Single-residue edits to a minibinder against an HxlR-family transcriptional regulator

The target was a bacterial transcriptional regulator of the HxlR family.

Target sequence: MATQQKSLCPINLALEVFGDRWSLLIVRDMMFAGKRHFREFLQSEEGISSNILTERLGKLVECGVLGKTDDPTHKQKAIYSLTPMGIDLLPVVTQIGIWGRKHTAATKASGAPAAALEKGGPPLQKKMRASLRKAHLGRADTA

Starting binder sequence: PSKFEEKLKEPLEEMGYKLEDIGKIKVNKPLIDAMLEMYKEEAEEAGDKESAERLEEKLKKLRQ

A model of the two together, with the target as the first chain:
Amino acid sequence: MATQQKSLCPINLALEVFGDRWSLLIVRDMMFAGKRHFREFLQSEEGISSNILTERLGKLVECGVLGKTDDPTHKQKAIYSLTPMGIDLLPVVTQIGIWGRKHTAATKASGAPAAALEKGGPPLQKKMRASLRKAHLGRADTA
Amino acid sequence: PSKFEEKLKEPLEEMGYKLEDIGKIKVNKPLIDAMLEMYKEEAEEAGDKESAERLEEKLKKLRQ
């Protein structure tokens, strides 16, 4: 099958990774709600189906945003982790949340994390990045 | 619970946390800390000293 020529604009290439309905919501749930397991992602308020979740998690692992660690004795306990590439999505998800709070129907309560992220600025972003690296990449001796 | 504490319940529950379990939170502490500080500042600006003190207590539990 011939490959279609595609735009090499970095924005377009990024959207091919996370421009669907669900990918950034999965990343949000990992970063802000600490979700790591398939069953936890299914509990999102947006109501992702198991079929779509299976496909999206697989895509995110294949493209390098996520890693997956299987438990050989408990396969249903597979753990998804953000990679360094995935952790670099923190400013992207942050700016989407800030934009959404300002321009859409977000309530004051539902927008509170975005408001805190905006108020905290670069110092908070550094602390959150460090926290994500510790939780998802392990300790420095494992890097 | 103060009106500022009630404002925290929904975003915390969406993140998978209960306000009464603030001292048990192990993940995402920097964001939760920033949210508590934001509401504590708001309570202070409104002159609600009781709410500000309760929020400071929760910050201390989170930071342990």

All structures and binding outcomes described here were predicted by computation, and none was measured in an assay.

(1) The edit E41Y replaced Glu41, in the binder's second helix, which formed a salt bridge with target Lys119. In essence, it left predicted binding where it was, and the starting design remained the parent sequence. The binder adopted a different pose, in which Tyr41 only grazed target Lys127. The salt bridge thus appeared dispensable, although the change of pose obscured its contribution.

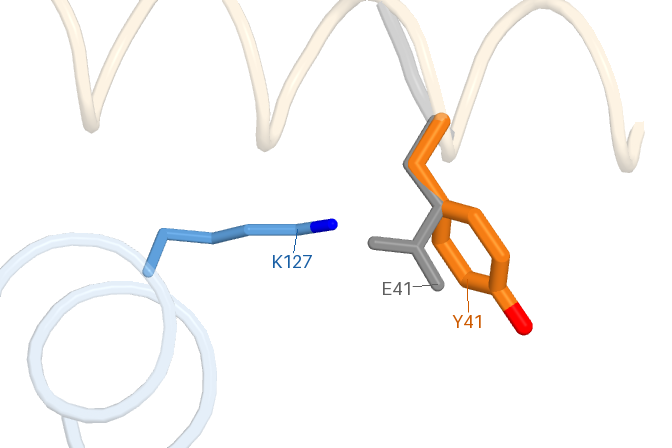
The E41Y site near target Lys127, with the binders superposed, the old side chain in gray, the new one in orange and target residues in blue. The close-ups each come from a single predicted structure, whose polar contacts are dashed; some don't hold up in repeat predictions, and the text doesn't count them.

(2) Y39F removed the hydroxyl from Tyr39, a second-helix residue that rested against target Ala112. In this variant, predicted target binding was preserved, and the parent sequence was kept. Phe39 still met Ala112, and binder Met35 gained a contact with target Ala116. The hydroxyl probably added little to an interaction with a small nonpolar side chain.

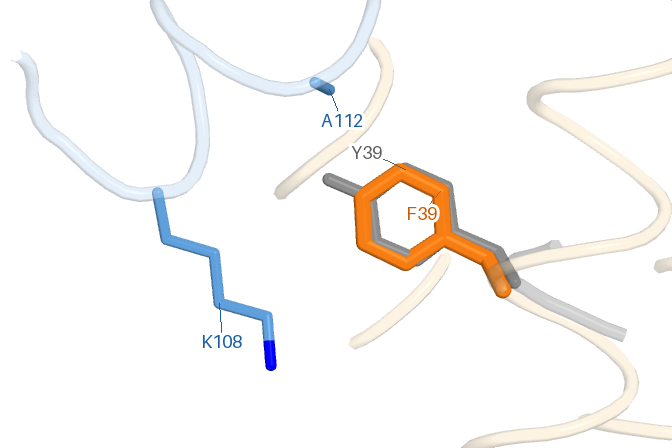
The Y39F site with target Lys108 and Ala112.

(3) Y39I exchanged the same tyrosine, beside target Ala112, for a shorter, branched residue. Versus the parent sequence, the variant was predicted to bind about equally well, and it was not adopted. Ile39 had no lasting contact with the target, and binder Pro11 lost Ala112. However, binder Met35 reached target Ala112 and Ala116, and binder Glu10 reached target Ser110, which may have compensated.

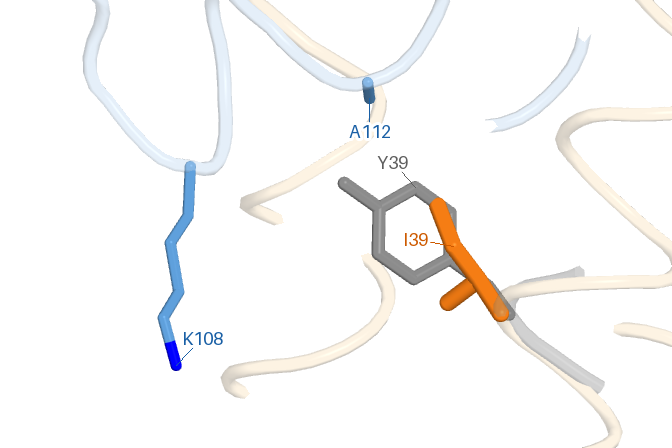
The Y39I site with target Lys108 and Ala112.

(4) E14D shortened Glu14, in the binder's first helix, which lay close to the like-charged target Glu45. With the parent sequence as reference, computed binding was roughly equivalent, and the edit was set aside. Asp14 remained near Glu45, while binder Met35 picked up target Ala116. Because the negative charge was conserved, any repulsion presumably persisted.

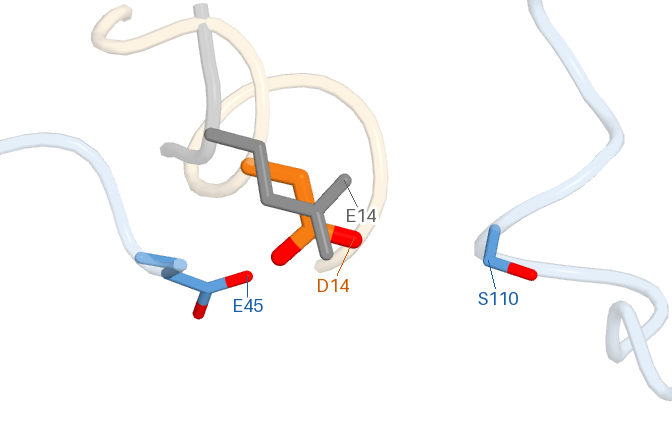
The E14D site with target Glu45 and Ser110.

(5) N28R altered Asn28, in the loop preceding the binder's second helix, which lay against target Phe32 and hydrogen-bonded to its backbone. The edit pushed predicted binding downward and was discarded. In a changed pose, Arg28 touched target Phe32 and Pro113, and the hydrogen bond to Phe32 now came from the binder's main chain. The compact amide of asparagine probably suited this backbone site better than a long, charged side chain.

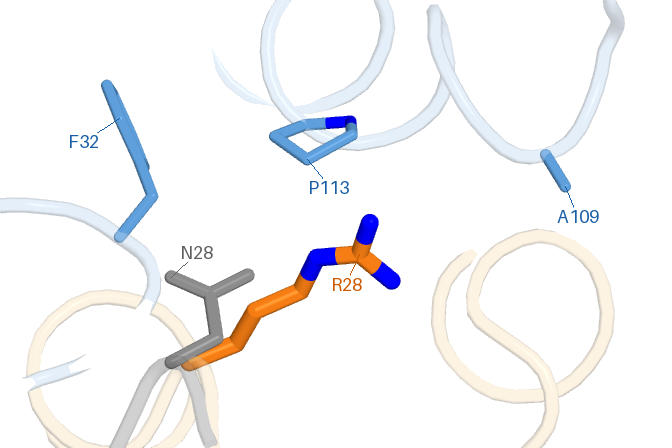
The N28R site with target Phe32, Ala109 and Pro113, with the old binder superposed on the variant.

(6) Y39A cut Tyr39 back to a methyl group, removing the ring that met target Ala112. The variant's predicted target binding was maintained, and the parent sequence stayed the same. Ala39 made no consistent contact, while binder Met38 gained one with target Lys119. Since phenylalanine, isoleucine and alanine were all tolerated, position 39 seemed to contribute little in the starting design.

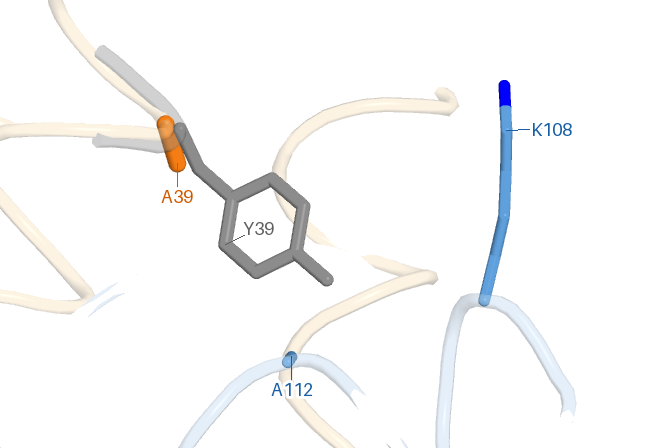
The Y39A site with target Lys108 and Ala112.

(7) M15E placed a negative charge at Met15, a first-helix residue in contact with target Phe32. Relative to the parent sequence, the variant was predicted to bind worse and was dropped. No reliable pose emerged, so the contacts of Glu15 could not be assigned. A carboxylate is costly to remove from water, and the nonpolar ring of Phe32 would likely offer little in return.

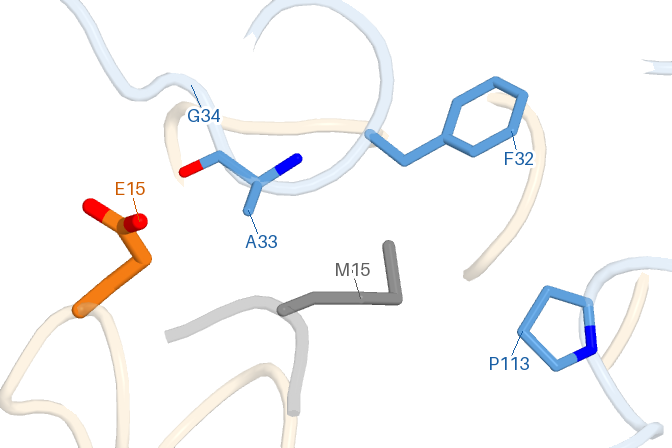
The M15E site with target Phe32, Ala33, Gly34 and Pro113, with the variant superposed on the parent's pose.

(8) L31Y changed Leu31, in the second helix, which sat among target Phe32, Pro113, Leu117 and Met128. Compared with the parent sequence, computed binding was far worse, and the edit was rejected. The variant could not be placed on the target with confidence. Leucine appeared to fit this hydrophobic pocket closely, leaving little room for a larger, rigid ring with a polar hydroxyl.

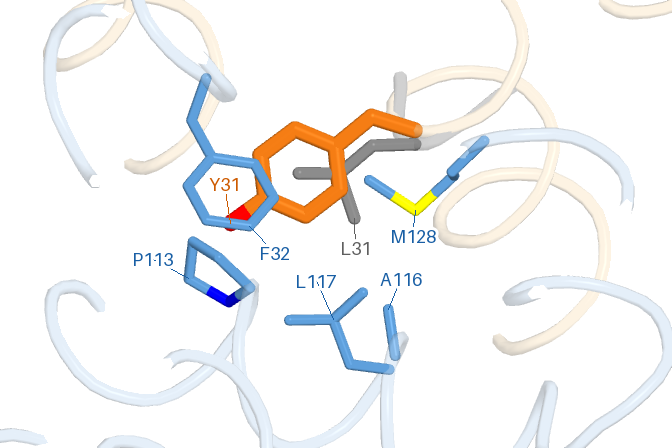
The L31Y site with target Phe32, Pro113, Ala116, Leu117 and Met128.

(9) P30M replaced Pro30, near the start of the second helix, which touched target Lys127, Met128 and Ser131. The edit lowered predicted binding and was not retained. Met30 kept Lys127 and Met128 but traded Ser131 for Leu124. Elsewhere, binder Glu10 lost target Ala109, and binder Met38 lost target Ala116. Proline is well suited to the first turn of a helix, and its rigidity may have helped seat the rest of the interface.

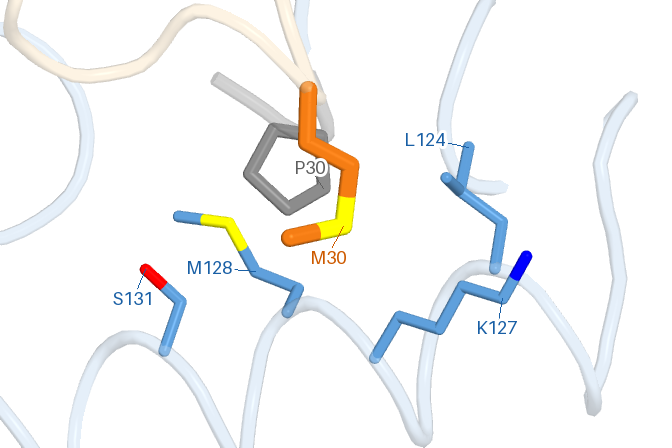
The P30M site with target Leu124, Lys127, Met128 and Ser131.

(10) M15R introduced a positive charge at Met15, the first-helix residue lying against target Phe32. Predicted target binding was diminished in this variant, which was not taken further. Arg15 hydrogen-bonded to the backbone of Phe32 and touched target Phe32, Ala33 and Pro113, while binder Pro11 lost target Ala112. Together with M15E, this suggested that the largely nonpolar site disfavored either charge, even when new contacts formed.

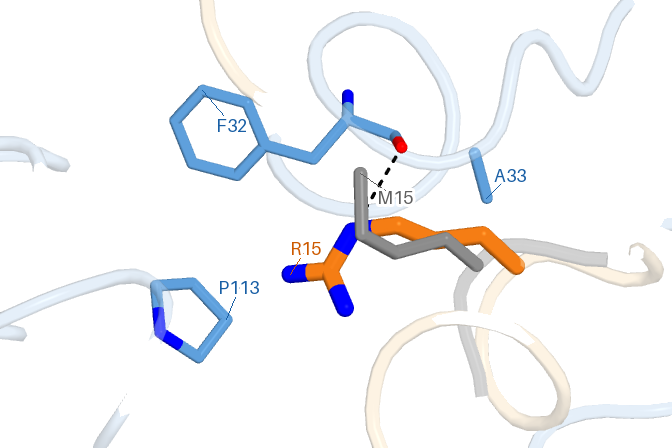
The M15R site with target Phe32, Ala33 and Pro113.

(11) P11S replaced Pro11, within the first helix, which contacted target Ala109, Ala112 and Pro113. Versus the parent sequence, the variant was predicted to bind better, and it became the new parent sequence. Ser11 touched only Ala109 but formed a hydrogen bond to its backbone. In addition, binder Tyr17 hydrogen-bonded to the backbone of target Phe32, and binder Met35 reached Ala112. These polar contacts probably outweighed the lost packing, and removing a proline from inside the helix may also have eased strain.

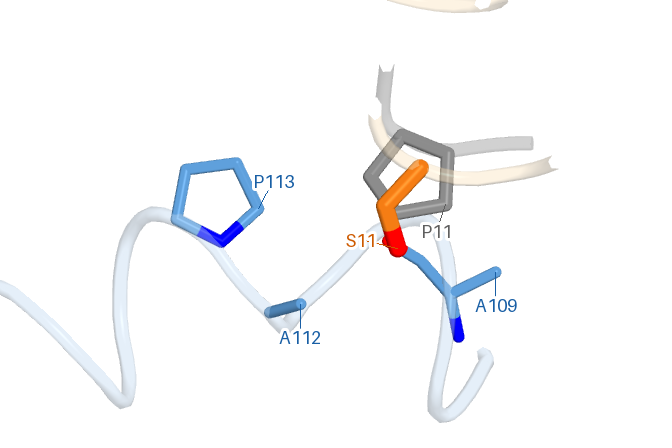
The P11S site with target Ala109, Ala112 and Pro113.

(12) Y39F was made again, now alongside Ser11, with Tyr39 still resting against target Ala112. Against the parent sequence, computed binding was better, and the variant carrying P11S and Y39F took its place. Phe39 touched target Lys108 as well as Ala112, while binder Met35 lost Ala112. Because the same edit had earlier been neutral, its benefit apparently depended on Ser11, which may have positioned the ring to meet the hydrocarbon portion of Lys108.

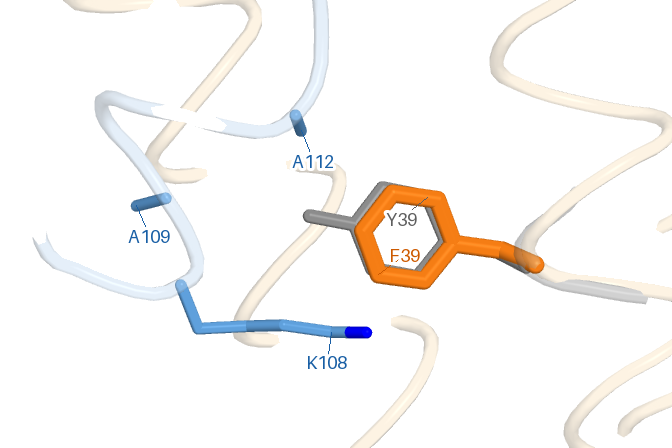
The Y39F site in the Ser11 background, with target Lys108, Ala109 and Ala112.

(13) M15F put an aromatic ring in place of Met15, which by now contacted both Phe32 and Pro113 of the target. The edit moved predicted binding downward and was abandoned. Phe15 kept both contacts, but binder Tyr17 lost its packing against target Phe32 and Ala33, and binder Phe39 lost target Lys108. The rigid ring may have crowded its neighbors. Taken together, the edits at position 15 pointed to a need for a side chain that was both uncharged and flexible.

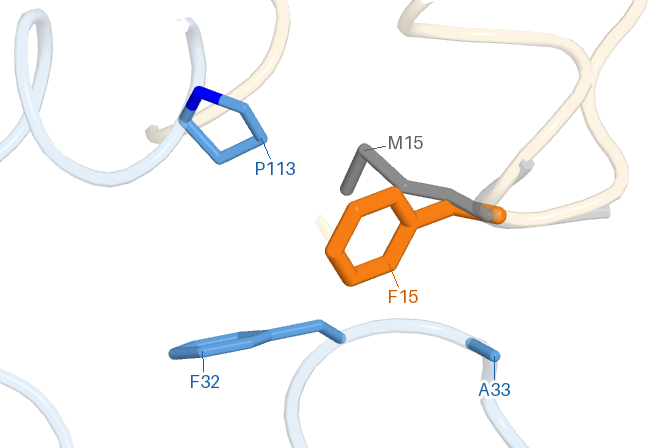
The M15F site with target Phe32, Ala33 and Pro113.

(14) V27S changed Val27, a binder loop residue that only brushed target Gly34. In this variant, predicted target binding was greatly diminished, and the parent sequence was retained. The pose changed, leaving Ser27 in marginal contact with target Phe32. Such slight contacts did not explain so large a loss. Valine may instead have supported the binder's own structure, holding the loop that presented Asn28.

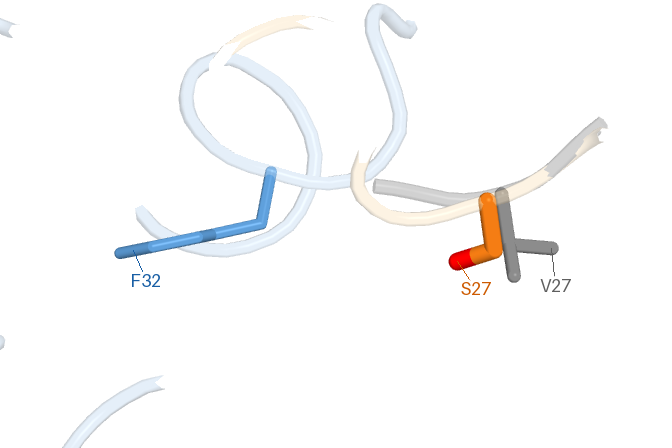
The V27S site near target Phe32, with the old binder superposed on the variant.

(15) E10K reversed the charge of Glu10, a first-helix residue adjoining target Ala109. Relative to the parent sequence, the variant was predicted to bind worse, and the edit was not kept. Lys10 still touched Ala109, but binder Phe39 lost target Lys108. The contacts gave no clear cause, although a positive charge may have been unfavorable in the neighborhood of Lys108.

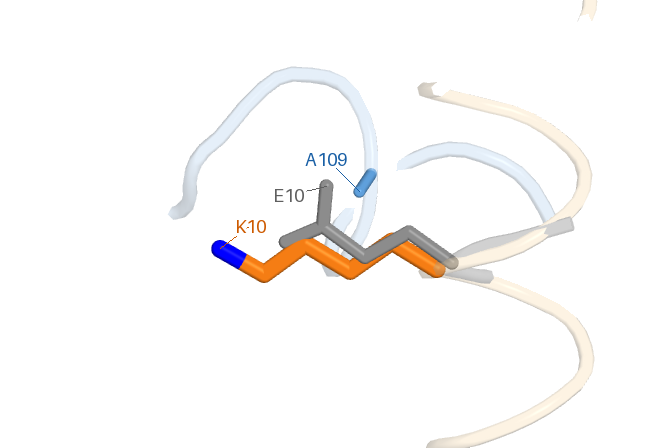
The E10K site with target Ala109.

(16) E42Q removed the charge from Glu42, in the second helix, which formed a salt bridge with target Lys108 in the parent sequence. Against that reference, computed binding was worse, and the variant was discarded. Gln42 had no persistent target contact, and the binder took up another pose. Since glutamine is nearly the same size as glutamate, the charge itself probably helped hold the binder in position.

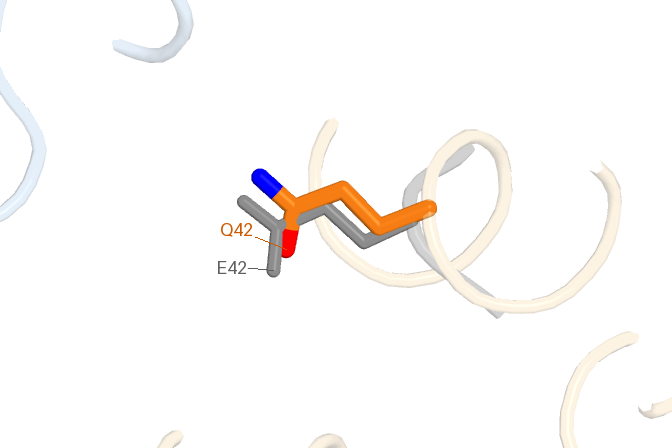
The E42Q site, with the old binder superposed on the variant and no target residue near enough to be drawn.

(17) K7I replaced Lys7, in the first helix, which lay against target Lys108. The edit pushed predicted binding upward and was carried forward. Ile7 contacted both Lys108 and Ala109, while binder Phe39 lost its contact with Lys108. Isoleucine probably removed a repulsion between the lysines and supplied a nonpolar surface for this part of the target. The Phe39 contact with Lys108 therefore seemed not to be essential.

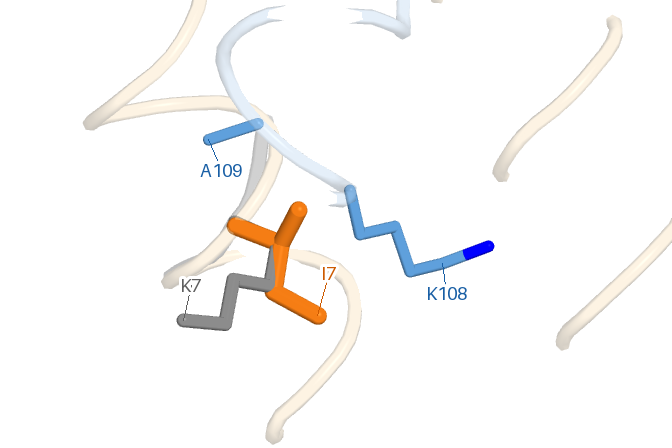
The K7I site with target Lys108 and Ala109.

The best design overall combined K7I, P11S and Y39F. It was predicted to bind far better than the starting design, and its interface was modelled with confidence.

Final binder sequence: PSKFEEILKESLEEMGYKLEDIGKIKVNKPLIDAMLEMFKEEAEEAGDKESAERLEEKLKKLRQ

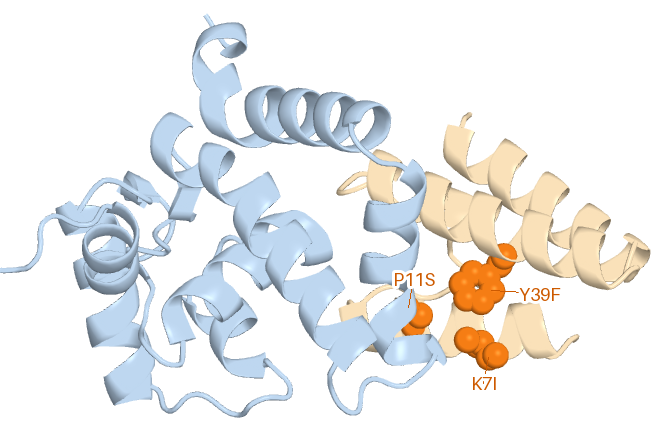
The final complex, with the target in pale blue, the binder in pale orange and the side chains changed by K7I, P11S and Y39F as orange spheres.

The predictions favored a hydrophobic center, with binder Leu31 in the pocket formed by target Phe32, Pro113, Leu117 and Met128, and a flexible, uncharged Met15 against Phe32 and Pro113. Binder Ala34, Met35 and Met38, which were never edited, extended the nonpolar contact over target Ala112, Pro113, Ala115, Ala116 and Leu124. Around this center, the predictions favored hydrogen bonds to the target backbone, from a small polar Ser11 to Ala109 and from Asn28 and Tyr17 to Phe32. They also favored keeping Val27 and Pro30, probably to shape the binder's loop and the start of its second helix.

Near target Lys108, the preferred binder residues were nonpolar Ile7 and acidic Glu10 and Glu42, with Phe39 advantageous once Ser11 was present. Position 41 tolerated tyrosine, and position 14 tolerated aspartate. The predictions argued against tyrosine at 31, a charge or an aromatic ring at 15, arginine at 28, serine at 27, methionine at 30, lysine at 7 or 10, and loss of the negative charge at 42.